Side-chain changes in a minibinder against a Priestia megaterium replication protein

The target is a replication protein from Priestia megaterium, possibly just one domain of it: MKRLKDLLKSNERTNAVFVGYCVGDFTKRQSNIMALLLLLSRHNKDYIAHVPELCDFEYCGISRTKVKEELLKLEAANVLTWDREKMLFQINYHADEWKVKATPYFNQKGLSQLIDLNTKP

The starting design is a 71-residue, three-helix minibinder: EEEELEALEAALESVDPDTVLERARRFVRNIRSLVERVEENGGSEESRERARELLEYAEEMYEALEEFLRQ

A model of the two together, with the target as the first chain:
């Protein structure tokens, strides 16, 4: 049985992506895109995947009408780069550079502060 | 390299263990679904082998994470 530390010492780039996914809050669609790109790029030089058309992302189960939106969110989060002319996608395997949780969720402190602002004279 | 390994372990410990394992299971499930599609559509032998290898890696990573976070 292989300890986690031993596993993390091999497959360095794939490990970084897998762990980065597990500690980040990604949607189901983003998860599908990341899995597809990992499959396509894992053995390629520089971790680059070629996806000629956006509709090709349907192979990972995402509707073509949602593909562009999710890719833009992942790009904005620095999870991947997207060369629109060549349709090349590169996962950023430095997961510590990802902007995890690109959209804030409910902030209880923020709500309390907003309420306080509106209840004080 | 040793700093990078420590950073990955620290990141894993910064999130609730059940949440990490649920996300890992979801990722494995997505990879498995992709592999099944590759197998069903008769892709090249190289494509099928790459898909199987990724799934095997993902399953090993999930098992290792479970041991790490549940012990």
């Amino acid at each position: 049985m292989k300890r986690l530390k031993d596993l993390l010492k091999s497959n360095e780039r794939t490990n970084a992506v897998f762990v980065g996914y597990c500690v980040g809050d990604f949607t189901k669609r983003q998860s599908n895109i990341m899995a597809l790109l990992l499959l396509l790029s894992r053995h390629n030089k520089d971790y680059i995947a070629h996806v000629p058309e956006l509709c090709d992302f349907e192979y990972c189960g995402i509707s073509r009408t949602k593909v562009k939106e999710e890719l833009l969110k992942l790009e904005a989060a620095n999870v991947l780069t997207w060369d629109r002319e060549k349709m090349l996608f590169q996962i950023n395997y430095h997961a510590d550079e990802w902007k995890v949780k690109a959209t804030p969720y409910f902030n209880q402190k923020g709500l309390s502060q907003l309420i306080d602002l509106n209840t004080k004279p | 390299e040793e700093e990078e390994l420590e950073a990955l372990e620290a990141a894993l410990e910064s999130v609730d263990p059940d949440t990490v394992l649920e996300r890992a299971r979801r990722f494995v499930r997505n990879i498995r679904s992709l592999v099944e599609r590759v197998e069903e559509n008769g892709g090249s032998e190289e494509s099928r082998e790459r898909a199987r290898e990724l799934l095997e890696y993902a399953e090993e990573m999930y098992e290792a994470l479970e041991e790490f976070l549940r012990q």

The site is mostly helical. Target L4, L8, F18, V19, Y21, A35, L38 and L39 provide a nonpolar surface, and target N15, D25, S31, N32, R42 and H43 offer polar partners. All structures and binding outcomes here are predictions, and none has been checked by experiment. Residues belong to the binder unless I mark them as the target's.

The first variant combines F27M in helix 2 with E53D in helix 3, and it is predicted to improve binding over the start. F27 lies against target F18, Y21, M34, A35 and L38. The flexible methionine keeps target F18, Y21 and A35, gives up the other two and reaches target S31. D53, though shorter than glutamate, preserves the salt bridge to target R42 and the hydrogen bond to target H43. N30 and L34 also gain contact with target N32 and L39, respectively, so helix 2 may be seating better, but neither substitution can be credited alone. Both carry forward into the running best.

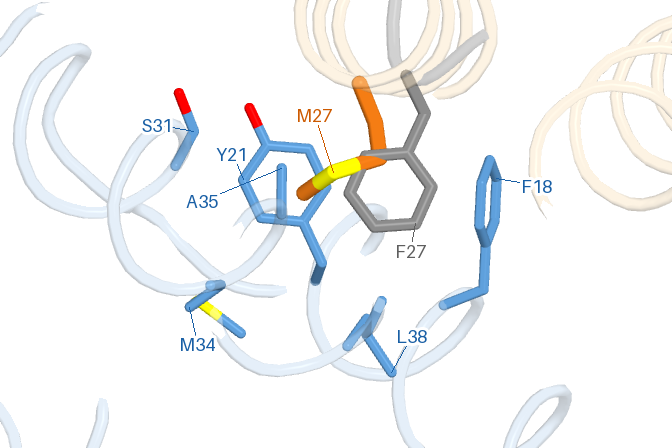
F27M beside target F18, Y21, S31, M34, A35 and L38, with the old side chain gray, the new one orange and target residues blue. In every panel, a dashed line is a polar contact in that particular model; a bond that most other predictions lack is treated as absent in the text.

L12G, in helix 1, leaves predicted affinity about where it is. The leucine rests on target V19, and glycine has no side chain to replace that contact. Meanwhile E4 picks up target L8 and A11 picks up target V23, which may compensate. The running best keeps its leucine.

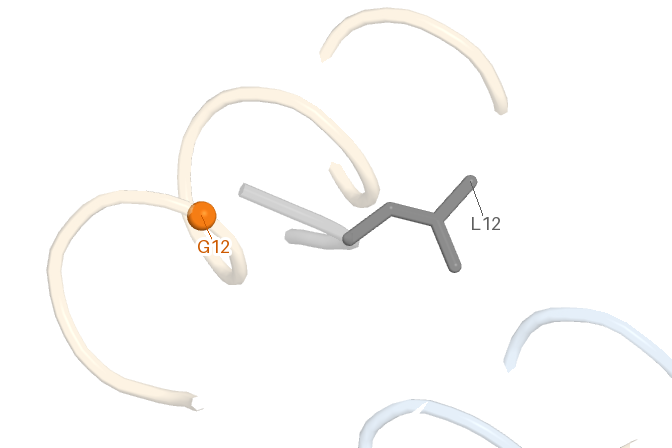
L12G, with the old binder laid onto the new pose and no target residue near enough to draw.

With Q71F, the predicted effect is neutral. Neither side chain makes a lasting contact from this C-terminal position, so the aromatic ring presumably has nothing to bury itself against. Q71 stays.

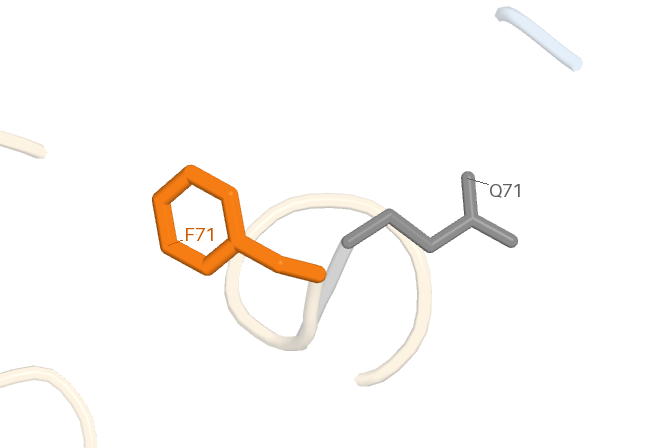
Q71F, with no target residue close enough to show.

Pairing E4F with A11R in helix 1 scores level with the running best. E4 sits near the like charge of target E12, and phenylalanine removes that repulsion while only grazing the residue. A11 brushes target V23, whereas the longer arginine extends to target A95. Relieving a charge clash sounds useful, but one at an exposed edge may cost little to begin with. Neither substitution is kept.

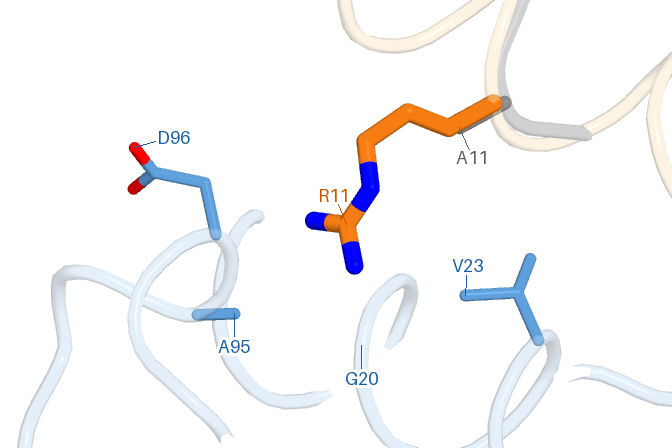
A11R near target G20, V23, A95 and D96.

R50K, in helix 3, is predicted to make no real difference to binding. Arginine leans on target H43 and hydrogen bonds to target N44. Lysine retains the positive charge and the first contact but loses the hydrogen bond, which suggests that bond contributes little. R50 remains.

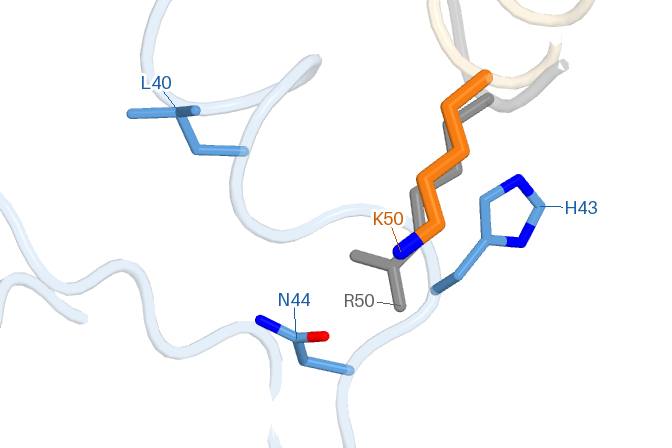
R50K alongside target L40, H43 and N44.

Predicted affinity holds steady with S14A in helix 1. Serine and alanine both just skim target Y105, so the hydroxyl has no evident job at the interface. The running best is unchanged.

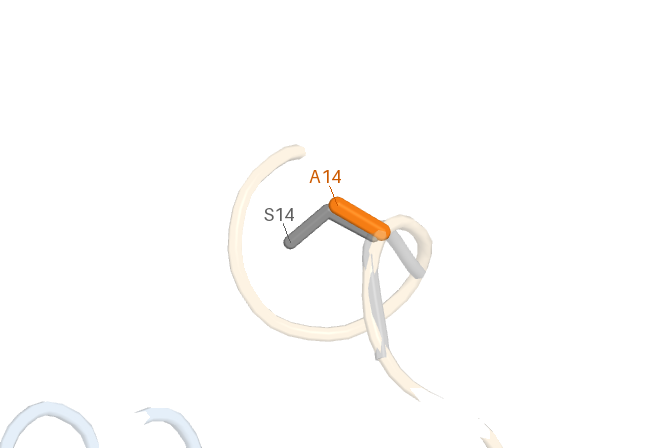
S14A, with no target residue within drawing range.

L12M together with R50D scores far below the running best. M12 keeps the leucine's contact with target V19 and adds target L4. D50 stays against target H43, trades the hydrogen bond to target N44 for one to that histidine, and forms a salt bridge with target R42. However, D53 loses its own bridge to that arginine, and L8 and M27 also lose contacts.

A plausible reading is that two aspartates a helical turn apart repel each other and compete for one partner. That fits the tolerance for lysine at 50, although a contribution from M12 cannot be excluded. Both substitutions are dropped.

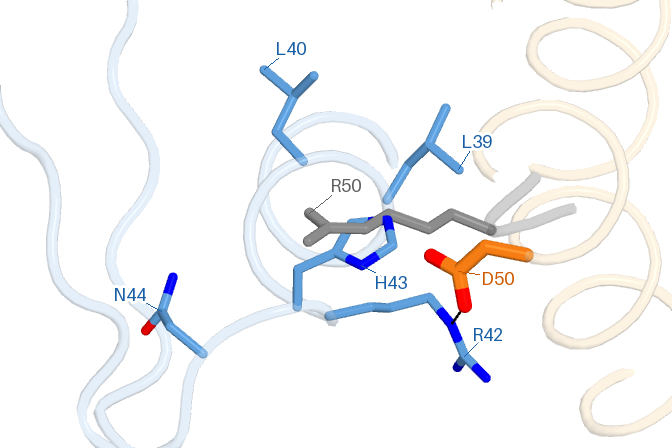
R50D with target L39, L40, R42, H43 and N44.

For L5F in helix 1 plus A58S in helix 3, the predicted effect is negligible. L5 touches target L8, and the larger ring spreads across target L4 and K5 as well, while E9 loses its contact with target K5. Position 58 only grazes target F18 as either alanine or serine. The wider footprint brings no net gain, and the pair is set aside.

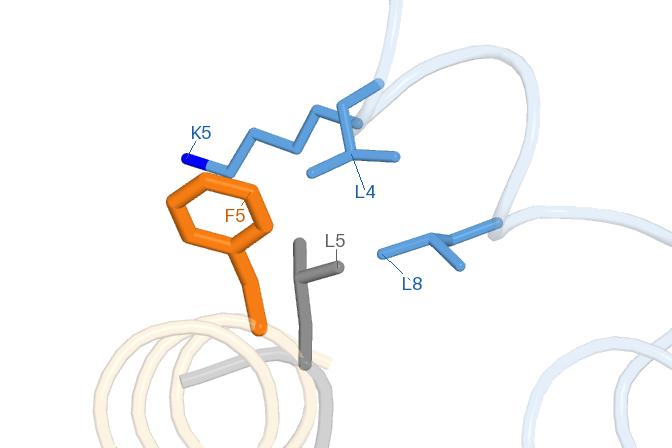
L5F against target L4, K5 and L8.

Combining M27F with L65V in helix 3 scores about the same as the running best. The restored phenylalanine keeps target F18 and Y21 and exchanges target S31 and A35 for target L38. Position 65 switches from target L4 to target F18. Elsewhere, Y57 loses target F18 and D53 loses its hydrogen bond to target H43. Either side chain evidently fits at 27, though opposing effects of the two substitutions could be cancelling. Neither is adopted.

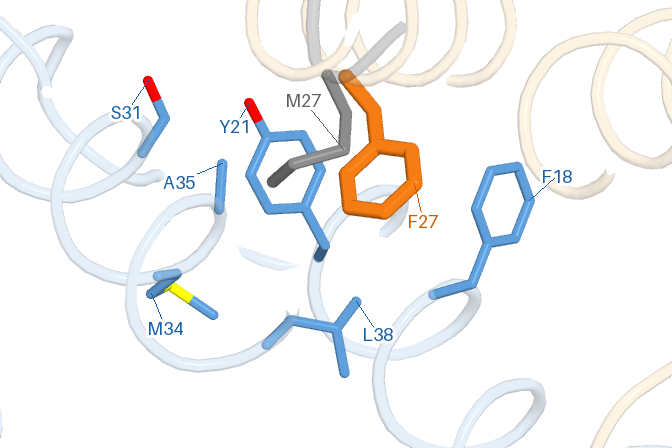
M27F among target F18, Y21, S31, M34, A35 and L38.

E13Q leaves predicted binding essentially unchanged. This helix 1 position has no persistent target partner with or without its charge, so a flat result is unsurprising. E13 stays.

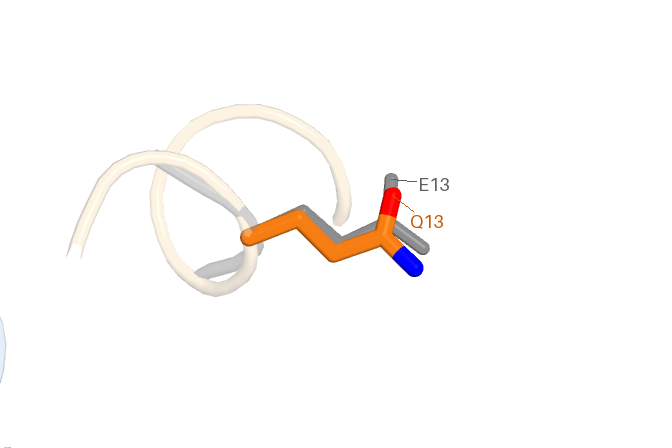
E13Q, with no target residue near enough to appear.

With L65I, predicted affinity rises. Leucine here contacts target L4, while isoleucine contacts target F18, joining A24, M27 and M61 around that ring. M27 loses its contact with target S31. Isoleucine has the same volume as leucine but branches closer to the backbone, so the gain probably comes from shape. Merely reaching target F18 seems insufficient, since valine does so too without a gain, albeit with one carbon fewer and alongside M27F. I65 joins M27 and D53 in the running best.

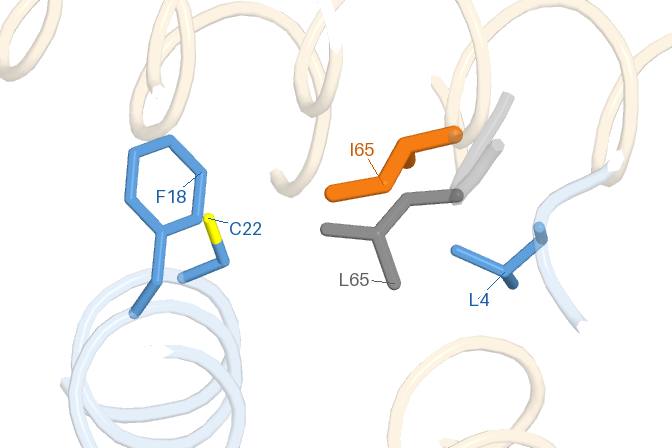
L65I near target L4, F18 and C22.

A11R with A58L has no appreciable predicted effect. A11 lightly touches target V19 and V23, and arginine extends that to target G20, A95 and D96 without engaging any firmly. L58 makes fuller contact with target F18 than alanine does, but Y57 loses its hydrogen bonds to the backbone of target T14 and N15, gaining one to that of target L7. D53 also loses its bond to target H43. The extra nonpolar contact may be offset by disturbed polar ones, and the pair is not retained.

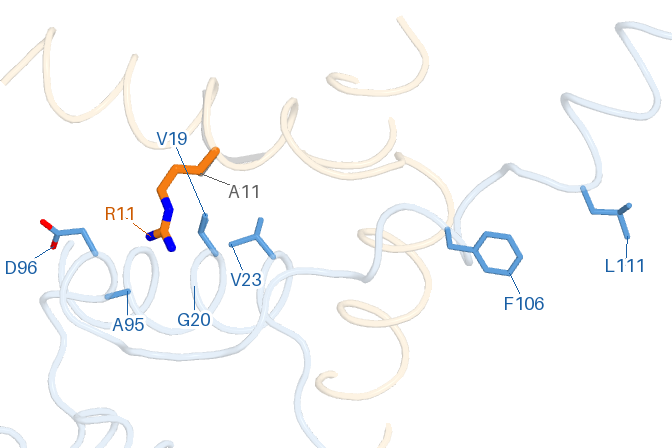
A11R with target V19, G20, V23, A95, D96, F106 and L111.

E9A, in helix 1, is predicted to impair binding. Glutamate makes only glancing contact with target L4, K5 and L8. Alanine makes none, and L5 also loses its contact with target K9. Such light contacts don't fully explain the drop. My guess is that the negative charge helps hold helix 1 near the target's lysine-rich N-terminal stretch, even without a defined salt bridge. E9 is kept.

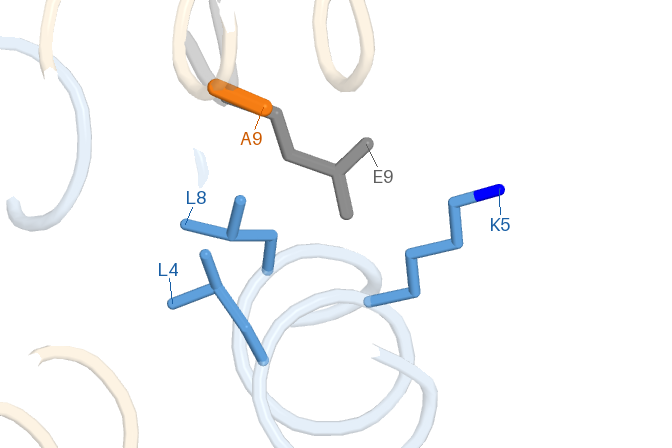
E9A next to target L4, K5 and L8.

A51S, in helix 3, scores on a par with the running best. Both small side chains sit at the very edge of target L39, and the hydroxyl finds no hydrogen-bonding partner on the target. A51 remains.

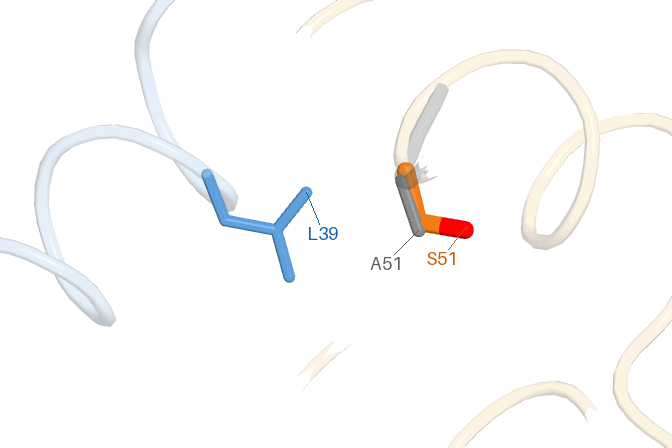
A51S beside target L39.

For E22R in helix 2 with Y57H in helix 3, predicted affinity hardly moves. Position 22 stays clear of the target with either charge. Y57 lies along target N11, T14, F18 and R42, hydrogen bonding to the side chain of target N15 and the backbone of target T14 and N15. The smaller histidine keeps target T14, R42 and the side-chain bond, adds target E12 and loses the rest. A polar ring that still reaches target N15 may be enough, helped perhaps by new contacts from A11, R23 and M27. The running best stands.

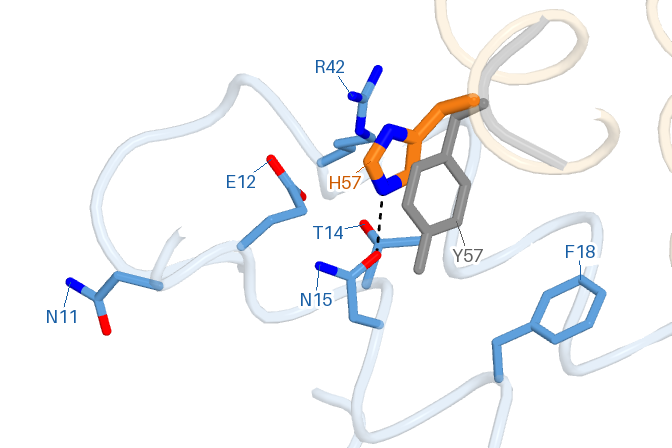
Y57H surrounded by target N11, E12, T14, N15, F18 and R42.

The predicted effect of E9Y plus L34F, in helices 1 and 2, is negative. Tyrosine makes firmer contact with target L4 and L8 than glutamate does, and F34 meets the same target residues as leucine: A35, L36, L39 and C60. The contacts alone therefore don't account for the decline. As with E9A, the charge at 9 is gone, which could be the common cause, but the phenylalanine might also be too bulky. Neither carries forward.

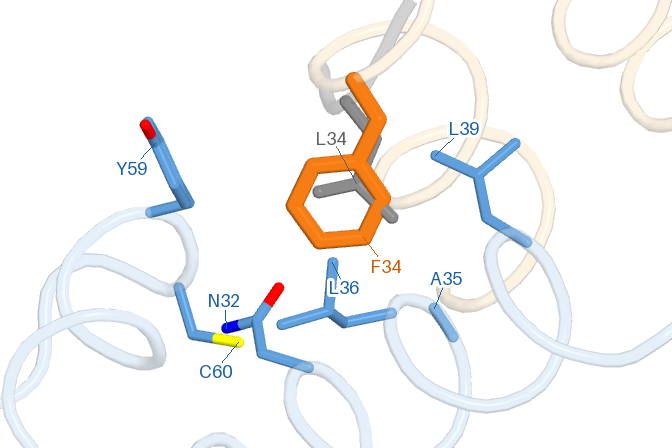
L34F amid target N32, A35, L36, L39, Y59 and C60.

L8F, in helix 1, is predicted to bind about as well as the running best. The binder's leucine meets target L8 and V19. The ring keeps both and adds target N15 and A16, while M61 loses target N15. This looks more like a redistribution of contact than a gain, and the leucine stays.

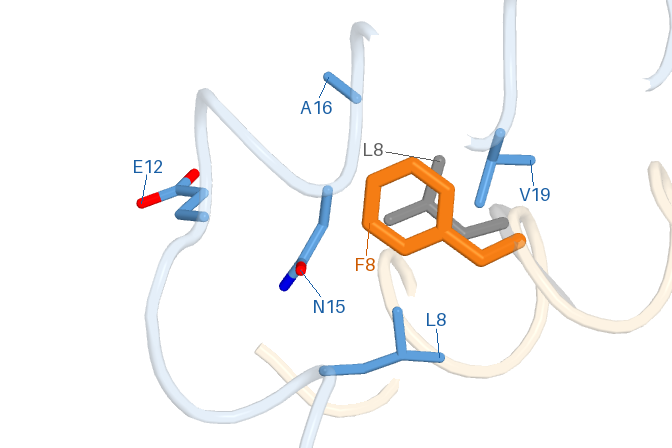
L8F facing target L8, E12, N15, A16 and V19.

R23K and R37Q, both in helix 2, together produce no clear change in predicted affinity. R23 forms a salt bridge with target D25 and hydrogen bonds to the backbone of target C22 and G24. Lysine keeps only the last of those bonds and lies against target Y21, C22 and T103. Q37 keeps the arginine's hydrogen bond to the backbone of target Y59 but loses the one to target E58. R26 also loses its bonds to target Y21 and F26. These polar links may be exposed enough that water replaces them cheaply. Both arginines remain.

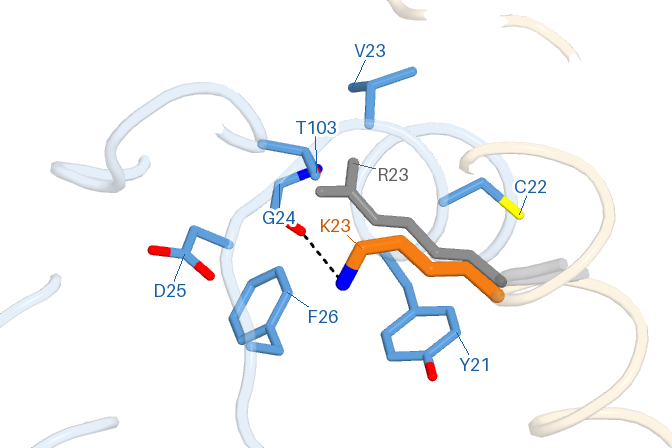
R23K by target Y21, C22, V23, G24, D25, F26 and T103.

The best design overall carries F27M, E53D and L65I. It scores above the start, and its interface is predicted with confidence: EEEELEALEAALESVDPDTVLERARRMVRNIRSLVERVEENGGSEESRERARDLLEYAEEMYEAIEEFLRQ

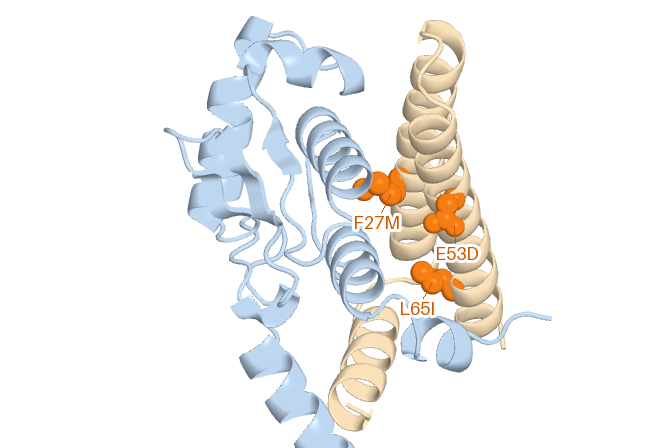
The final complex, with the target pale blue, the binder pale orange and side chains that differ from the start as orange spheres.

The predictions favor a well-fitted nonpolar cluster around target F18, built from A24, M27, M61 and I65. Isoleucine at 65 is the only gain traced to a single substitution, while either methionine or phenylalanine fits at 27. L34 and L54 extend the nonpolar contact toward target L36, L38 and L39, and leucine is the safer choice at 34.

Around that core, the predictions favor an acidic residue at 53 for target R42 and H43, arginine or lysine at 50, a hydrogen-bonding ring at 57 for target N15, and glutamate at 9. R23, R26, N30 and R37 supply further hydrogen bonds, with some room for substitution at 23 and 37. Avoid removing the charge at 9, and be wary of a second acid at 50, which appears, together with L12M, in the variant with the largest predicted loss. Expect little from extra bulk along helix 1 or from changing positions that make no contact with the target.